The target is a sensor histidine kinase from Micrococcus luteus, possibly a single domain of the protein. The site of interest covers a face of β-strands, with neighboring helices and loops, and mixes charged side chains with a small hydrophobic patch.

Target sequence: MDLPARLDEFEARLHAAGFAVERSLTELEELPRSLELTVLRVVQESVTNILKHAPRRGTVRLTSELEGADRLVLCIASPMDEGEPRRDRVVVAMASGFGLAGMRERVAVFGGTLMAGPLGGCWVVRAELPLR

The binder is an antibody Fv, with a heavy chain (HC) and a light chain (LC), each numbered sequentially.

Starting sequence: VH: QVQLQQSDAELVKPGASVKISCKASGYVYPFALMHWVKQKPEQGLEWIGYININSGNTKYNEKFKGKATLTADKSSSTAYMQLNSLTSEDSAVYFCKMGVSHYWGQGTTLTVSS VL: DIVMTQSQKFMSTSLGNRVSVTCKASQNVRTNVAWFQQKPGQSPKTLIYSTSYRYSGVPDRFTGSGSGTDFTLTINNVQSEDLAEYFCQQYKKVPLTFGGGTKLEIK

Backbone model:
């Protein structure tokens, strides 16, 4: 598994679809393999959802940071344009388009949490993952 | 569009502390990572660290631990950098920037003079 | 720390020419490189991110290329307003680090 290379591929796909991408994906080195696969799955499903449903003229933001000594926080935010006539349909599609329950369950196996939903004009996926 | 407004230039004595502010306007949530950068003439740019305005989580360049303290006020979308035990080596222009690559404040000039 | 090296501190060119500013990373930074323009007395302005993607409002004559350790900012059809200092920055790994800068003069 080469998580950095996979993340580069996702960024390239987002660029090809017309998104700007801002990423600050630190603290992802030396993850246990099972946690690494979980991070990959959350990002992959989030990017797939963005490509299918989000308006293509905004910025996708990907961040990871360490909270305390032992918890990784991963955030993926995608645009929801002001005045977009199909904004409500995009929110419904993103909420229902995927295995949010499946992602939440997978993250919960590690004692983590996953939240997803509209926030401040963006669709946000936020995963908290213990590093133990 | 995000706009970043920094506090005015400061002239201070060695040994003092200063607190520089950076107020963000426009859309800042959910990725409100505010970075701070030091620029000295002839010596280029140095990254000081970042703060997540909403959570208060910080990351520091090891060189600036103990020198700089980053804080934020979520309700006003304002980040602060306090610089302690000032010396002439701290004289520089300090920038805030939001995101890794996108939005820069206008800069705050700090002059430490005896 | 990842060292970003801009070997040329000064470059001089004429209006309409093509100029290339280079930047070398001490470690593989993949494509996580940005380029900034700083005019005298101003804050930096983002030109390029992710090695080759122009930030909104940046003229097409600015292009970025490279990967891994070797990166280039190319300015085509140089204009008088391109008189500035140009910096690269890596953002693959903290601490984030900048190149030393390249001043472009236009004669």
């Amino acid at each position: 598994m080469d998580l950095p290379a996979r993340l580069d591929e996702f960024e390239a796909r987002l660029h090809a679809a017309g998104f700007a991408v801002e990423r600050s994906l630190t603290e992802l080195e030396e993850l246990p393999r099972s946690l690494e696969l979980t991070v990959l799955r959350v990002v992959q499903e989030s990017v797939t959802n963005i490509l299918k449903h989000a308006p293509r003229r905004g910025t996708v933001r990907l961040t990871s940071e360490l909270e305390g000594a032992d918890r990784l926080v991963l955030c993926i935010a995608s645009p929801m344009d002001e005045g977009e006539p199909r904004r409500d349909r995009v929110v419904v599609a993103m909420a229902s388009g995927f295995g949010l329950a499946g992602m939440r369950e997978r993250v919960a196996v590690f004692g983590g949490t996953l939240m997803a939903g509209p926030l401040g004009g963006c669709w946000v996926v936020r995963a908290e993952l213990p590093l133990r | 569009q995000v706009q970043l407004q920094q506090s005015d230039a400061e002239l201070v004595k060695p040994g003092a502390s200063v607190k520089i502010s950076c107020k963000a306007s426009g859309y800042v949530y959910p990725f409100a990572l505010m970075h701070w950068v030091k620029q000295k003439p002839e010596q280029g740019l140095e990254w000081i660290g970042y703060i997540n305005i909403n959570s208060g989580n910080t990351k520091y360049n090891e060189k600036f631990k103990g020198k700089a303290t980053l804080t934020a006020d979520k309700s006003s979308s304002t980040a602060y950098m306090q610089l302690n035990s000032l010396t002439s080596e701290d004289s520089a222009v300090y920038f805030c920037k939001m995101g890794v690559s996108h939005y820069w404040g206008q800069g705050t000039t700090l002059t430490v003079s005896s | 720390d990842i060292v970003m090296t801009q070997s040329q501190k000064f470059m001089s060119t004429s209006l309409g020419n093509r100029v290339s500013v280079t930047c070398k990373a001490s470690q593989n930074v993949r494509t996580n490189v940005a380029w900034f323009q700083q005019k005298p007395g101003q804050s930096p302005k983002t030109l390029i991110y992710s090695t080759s993607y122009r930030y909104s409002g940046v003229p097409d004559r600015f292009t970025g290329s490279g990967s891994g350790t070797d990166f280039t900012l190319t300015i085509n059809n140089v204009q008088s307003e391109d008189l500035a200092e140009y910096f690269c920055q890596q953002y693959k790994k903290v601490p984030l680090t900048f190149g030393g800068g390249t001043k472009l003069e236009i004669k």

Every structure and binding effect described here is predicted by computation rather than measured. In the starting model, CDR-H1 covers the patch around target Cys75, Leu119 and Val124, while the LC meets the helical residues Asp8, Glu11 and His15. Each mutant is built on, and compared with, the best design so far, called the template. Below, binder residues carry HC or LC, and unprefixed residues belong to the target.

## Mutant 1

The binder is altered by HC P30T/N54Y, and its predicted grip on the target tightens. In CDR-H1, HC Pro30 packs against Val124, whereas threonine lies against Arg61. HC Tyr29 also gains Cys122, and HC Ser101 a backbone hydrogen bond to Glu22, although LC Tyr49 loses Ala20. Position 54, in CDR-H2, makes no steady contact with either side chain. Removing proline may let CDR-H1 settle differently, but the substitutions are not tested apart. Both enter the template.

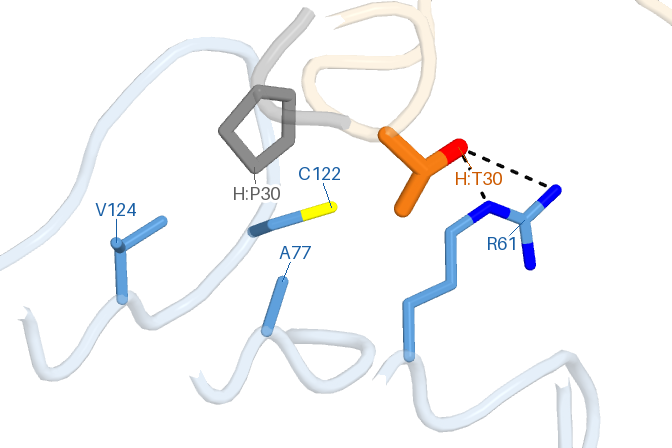
HC P30T near Arg61 and Val124, with the old side chain gray, the new one orange and target residues blue. Each close-up shows one of several predicted models, with close polar atoms joined by dashes; some don't hold up in repeat predictions, and the text doesn't count them.

## Mutant 2

HC Y27I is predicted to be a neutral change. The CDR-H1 tyrosine rests on Gly120 and Gly121 and hydrogen bonds to the Gly121 backbone. Isoleucine only grazes Gly120, and hydrogen bonds from HC Asn57 and HC Ser101 also disappear. These losses suggest a cost that the outcome does not show. The template stays.

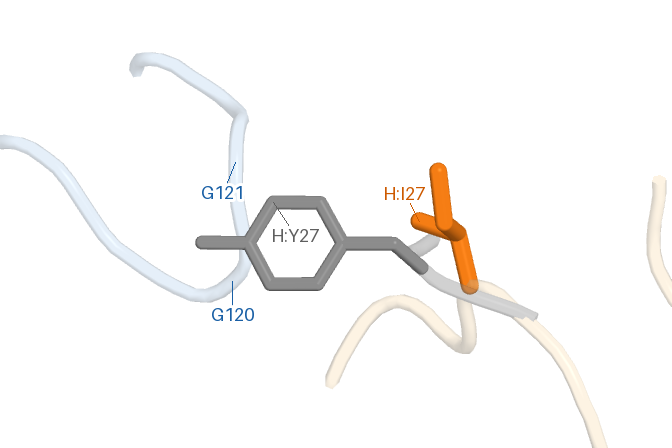
HC Y27I beside Gly120 and Gly121.

## Mutant 3

HC N57Q/LC Y91N greatly weakens predicted affinity. In the template, HC Asn57 of CDR-H2 hydrogen bonds to Glu65 and the Leu66 backbone and packs against Glu67. LC Tyr91 of CDR-L3 only brushes Arg23 and Thr26. The mutant cannot be placed reliably on the target. Glutamine's extra methylene may misalign the amide, though losing the aromatic ring could matter as much.

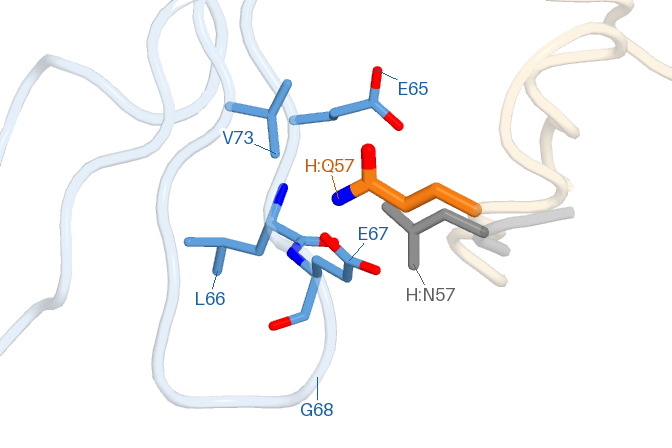
HC N57Q near Glu65, Leu66 and Glu67, with the mutant superimposed on the template's pose.

## Mutant 4

Given HC L33F, the mutant is expected to fall far short of the template in binding. The CDR-H1 leucine packs against Thr63, and with phenylalanine the model finds no dependable binding mode. A plausible inference is that the larger, rigid ring does not fit against the strand.

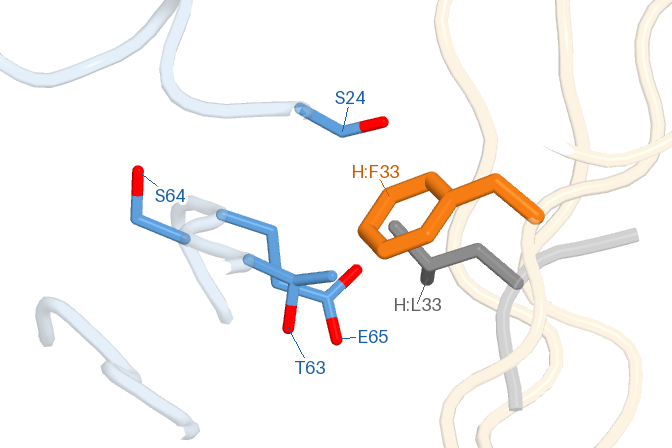
HC L33F near Ser24, Thr63 and Glu65.

## Mutant 5

With HC Y29W, the modelled grip loosens. HC Tyr29 lies against Cys122 at the hydrophobic patch, while the tryptophan mutant's position is uncertain. The indole may be too broad here, or the tyrosine hydroxyl may be missed. Tyrosine is retained.

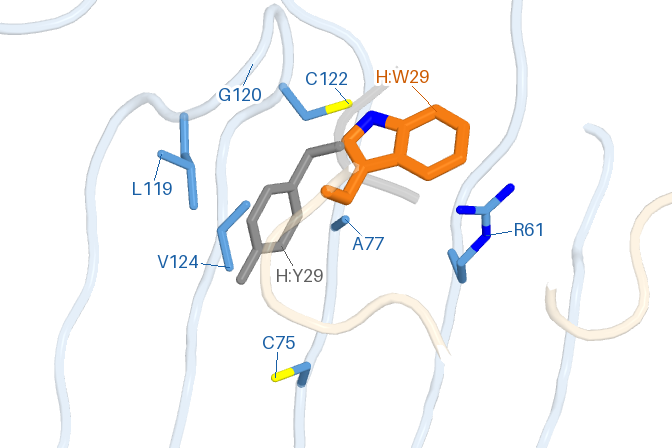
HC Y29W near Arg61, Leu119 and Cys122.

## Mutant 6

HC N57D/LC V94D amounts to a predicted setback. It replaces the amide that bonds to Glu65 and Leu66, along with the CDR-L3 valine that packs on Thr26, and no reliable pose emerges. Aspartate lacks asparagine's hydrogen bond donor and would bring negative charge close to Glu65 and Glu67. At LC position 94 it would put a charge into a packing contact. Either could be responsible.

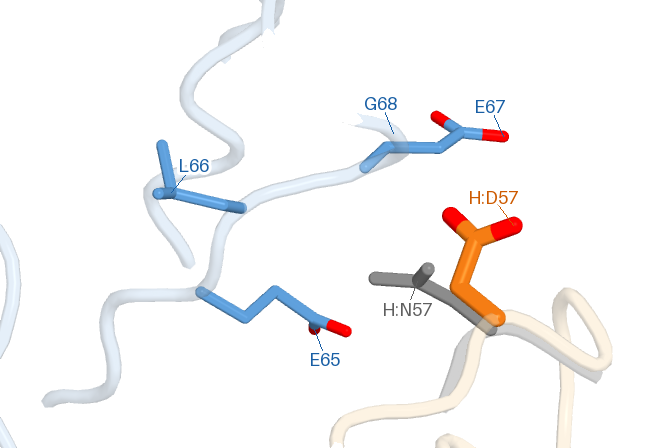
HC N57D near Glu65, Leu66 and Glu67, with the mutant superimposed on the template's pose.

## Mutant 7

HC T30Q lowers computed affinity. Threonine packs against Arg61, whereas glutamine contacts Leu119. Trading one neighbor for another does not itself explain the decline, though a compact side chain may suit this loop better than a long, flexible one. Threonine stays.

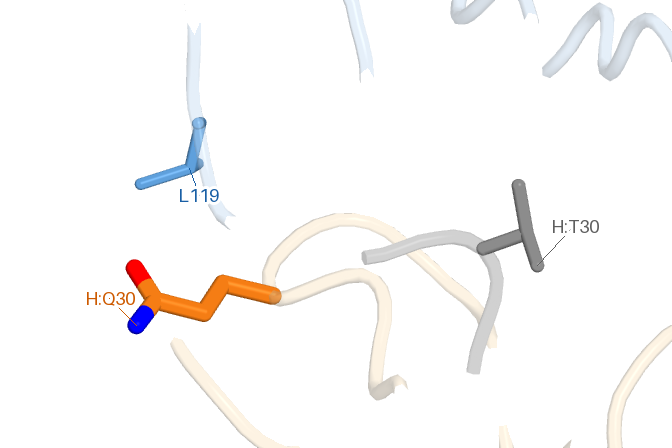
HC T30Q beside Leu119, with the template superimposed on the mutant's pose.

## Mutant 8

Given LC K92R, the mutant is expected to surpass the template by a wide margin. The CDR-L3 lysine only skims Leu25, Thr26 and Glu29. Arginine forms a salt bridge with Glu29 and packs against Pro4. Its longer reach and flat guanidinium group probably allow both, apparently outweighing the nearby positive charge of Arg23 and the loss of the HC Ser101 bond to Glu22. This mutant becomes the template.

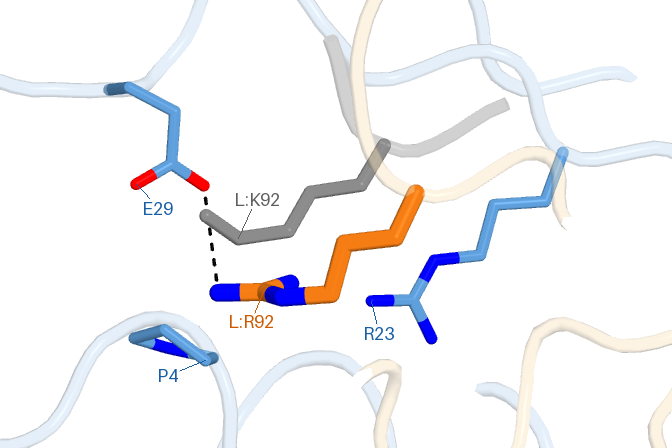
LC K92R among Pro4, Arg23 and Glu29.

## Mutant 9

When the binder is altered by LC N32Q/Y91S, its predicted hold slackens. In CDR-L1, LC Asn32 hardly reaches Arg23, while glutamine packs against it and forms a hydrogen bond. Serine at LC position 91 keeps only a faint contact with Thr26. Elsewhere, LC Tyr49 loses a hydrogen bond to His15, and LC Arg92 leaves Pro4. The missing ring may have supported the surrounding loops. The pair is discarded.

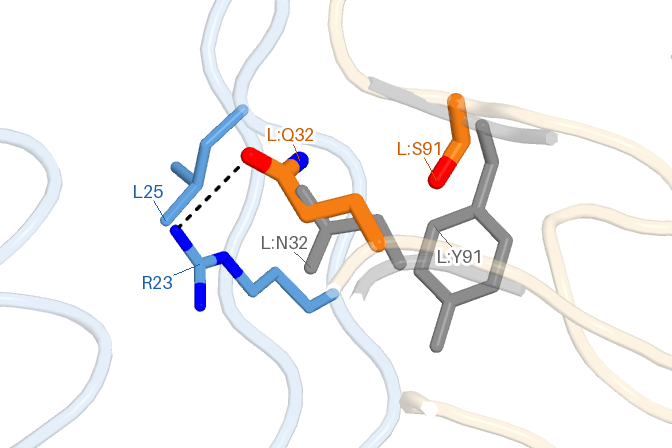
LC N32Q/Y91S near Arg23 and Leu25.

## Mutant 10

For HC Y27R, the prediction is a neutral change. In this template the tyrosine only grazes Cys122, and arginine comes just within reach of Glu82 and Gly121 without forming a salt bridge. Together with the isoleucine mutant, this suggests a tolerant position at the rim. Tyrosine remains.

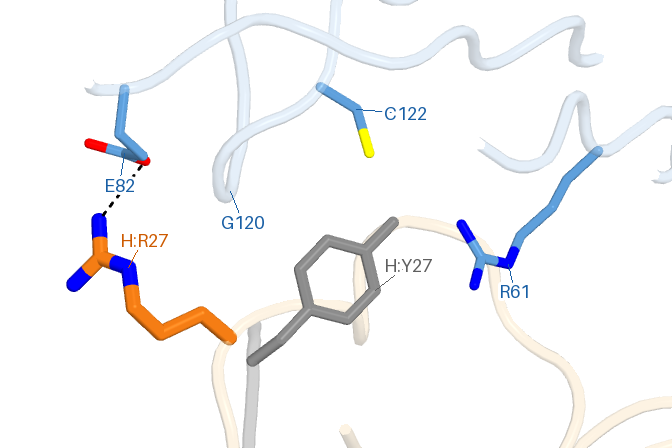
HC Y27R near Arg61, Glu82, Gly120 and Cys122.

## Mutant 11

HC Y50T/LC S50H reduces modelled affinity. HC Tyr50 in CDR-H2 lightly touches Glu27, Ser64 and Glu65, and threonine keeps no steady contact. LC Ser50 in CDR-L2 hydrogen bonds to Glu11, but histidine bonds to Glu29 instead, with the Fv in a different pose. Either the shrunken HC side chain or the enlarged LC one could drive the shift.

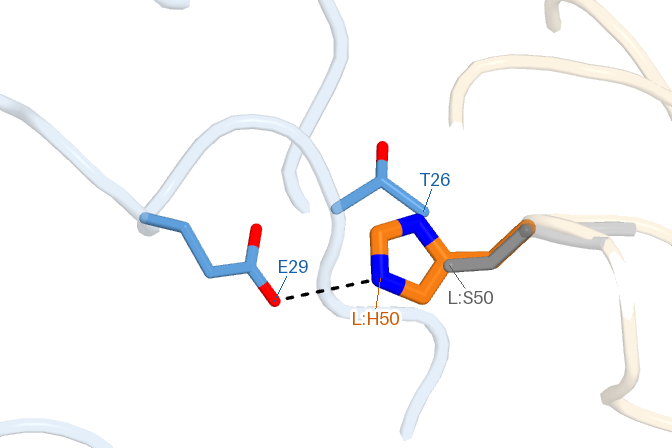
LC S50H near Thr26 and Glu29, with the template superimposed on the mutant's pose.

## Mutant 12

Given HC F31Y/LC L96F, binding is expected to fall well below that of the template. Tyrosine keeps the CDR-H1 phenylalanine's contacts with Cys75, Leu119, Val124 and Arg126. In CDR-L3, the new phenylalanine packs on Thr26, which leucine scarcely touches. HC Asn57 loses its bond to the Leu66 backbone, but the contacts hardly account for so large a drop. A partly buried hydroxyl or crowding at LC position 96 may contribute.

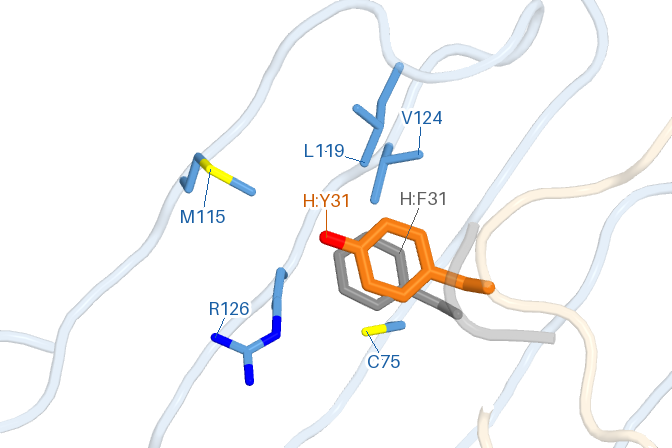
HC F31Y among Cys75, Leu119, Val124 and Arg126.

## Mutant 13

The substitution LC Y53S loosens the predicted grip sharply. The CDR-L2 tyrosine packs against His15, whereas serine makes no lasting contact and the Fv adopts another pose. Because the substitution is made alone, it suggests that the ring helps anchor the LC on this helix.

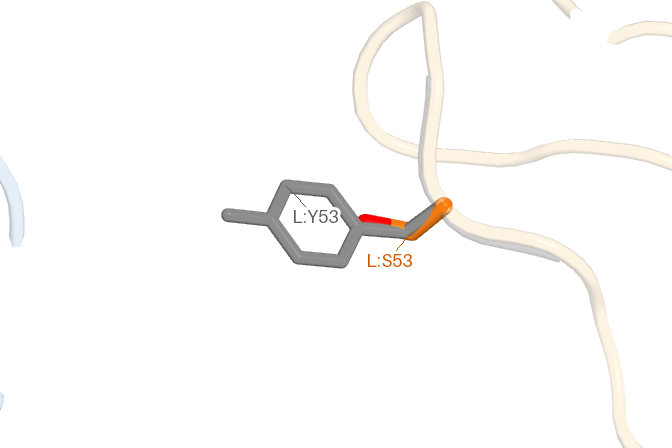
LC Y53S, with the template superimposed on the mutant's pose and no target residue close enough to draw.

## Mutant 14

HC V28S/LC N32Q is a predicted improvement. At HC position 28 in CDR-H1, valine and serine both merely brush Gly120. LC Gln32 again packs against Arg23, which asparagine barely reaches, and HC Tyr29 gains contact with Arg61. Glutamine's reach may help, but serine's share is not isolated. The contrast with mutant 9 does cast suspicion on LC Y91S there. Both new substitutions join the template.

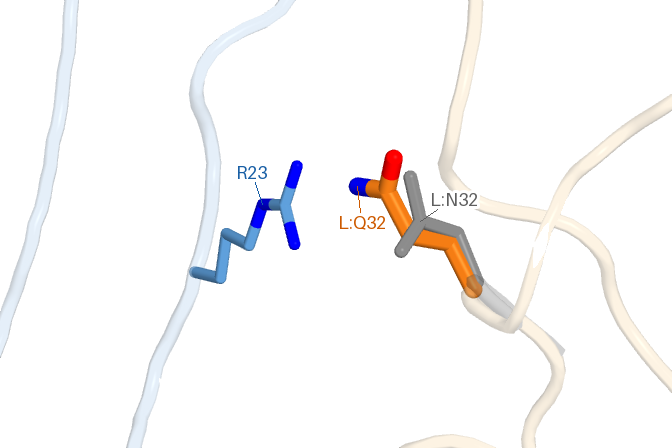
LC N32Q beside Arg23.

## Mutant 15

HC F31Y/LC R92Y leaves predicted affinity about as it is. This time HC Tyr31 leaves the hydrophobic patch to pack against Glu22 and Thr59, hydrogen bonding to the latter. LC Tyr92 gives up the Glu29 salt bridge and only grazes Pro4 and Thr26, but it also removes the like charge near Arg23. LC Arg30 gains packing on Asp8, and LC Lys93 on Glu29. These gains may offset the losses, so neither the salt bridge nor phenylalanine appears indispensable. The template is unchanged.

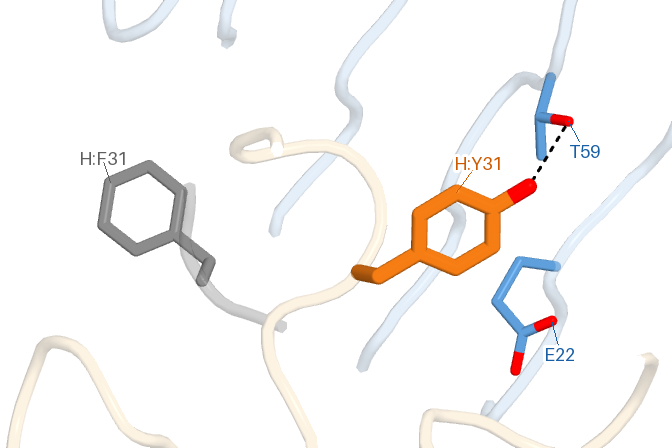
HC F31Y near Glu22 and Thr59, with the template superimposed on the mutant's pose.

## Mutant 16

Given HC V100T/LC K93F, the mutant is expected to equal the template in binding. HC Val100 in CDR-H3 makes a backbone hydrogen bond to Glu22, while threonine only skims Glu22 and Arg23. In CDR-L3, phenylalanine packs on Glu29, which lysine hardly touches, and elsewhere HC Tyr29 loses Cys122. Gains and losses may cancel, and neither substitution is kept.

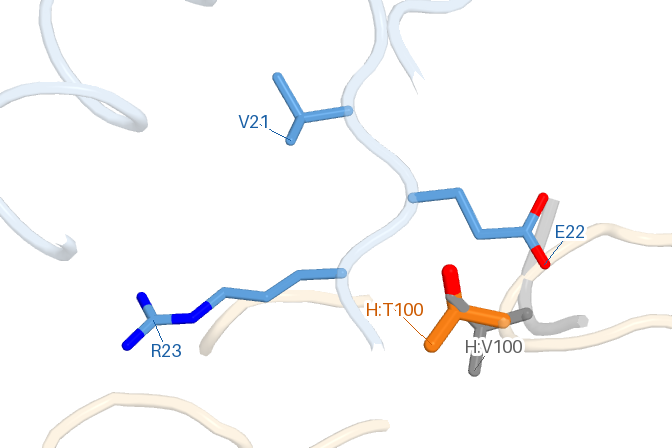
HC V100T near Val21, Glu22 and Arg23.

## The resulting design

The best design is mutant 14, which carries HC V28S/P30T/N54Y and LC N32Q/K92R. It is predicted to bind far better than the starting Fv, and its interface is modelled with confidence.

Final sequence: VH: QVQLQQSDAELVKPGASVKISCKASGYSYTFALMHWVKQKPEQGLEWIGYINIYSGNTKYNEKFKGKATLTADKSSSTAYMQLNSLTSEDSAVYFCKMGVSHYWGQGTTLTVSS VL: DIVMTQSQKFMSTSLGNRVSVTCKASQNVRTQVAWFQQKPGQSPKTLIYSTSYRYSGVPDRFTGSGSGTDFTLTINNVQSEDLAEYFCQQYRKVPLTFGGGTKLEIK

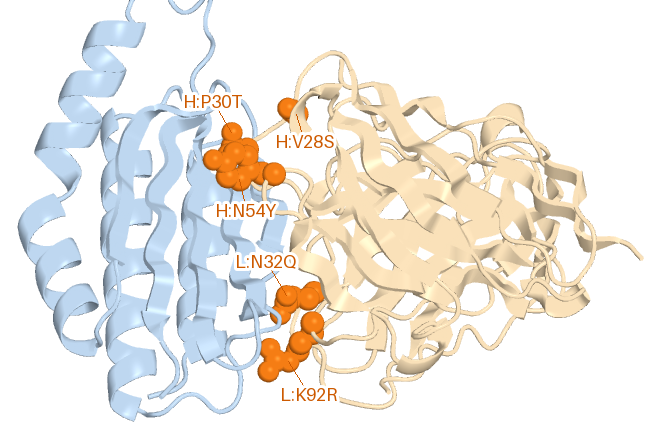
The final complex, with the target pale blue, the binder pale orange and side chains that differ from the start as orange spheres.

On the HC side, the predictions favor moderately sized side chains against the strands and hydrophobic patch. HC Phe31 covers Cys75, Leu119, Val124 and Arg126, HC Tyr29 meets Arg61 and Cys122, and compact HC Thr30 and HC Leu33 lie alongside. The acidic edge takes neutral amides, HC Asn52 and HC Asn57, at Glu65, and a positive charge, HC Lys59, at Glu27. CDR-H3 adds hydrogen bonds to Glu22 and Arg61, while HC position 27 tolerates varied chemistry.

On the LC side, they favor aromatic rings against His15, from LC Tyr53 and the framework residue LC Tyr49, with small LC Ser50 bonding to Glu11. LC Arg30 pairs with Asp8, and LC Gln32 lies along Arg23. At LC position 92, arginine is clearly preferred to lysine, probably because it reaches Glu29.

The single substitutions argue against enlarging HC positions 29, 30 or 33 and against removing the ring at LC position 53. With less certainty, since they are tested only in pairs, the predictions also disfavor replacing HC Asn57, shrinking HC Tyr50 or LC Tyr91, enlarging LC Ser50 or LC Leu96, and placing an acid at LC position 94.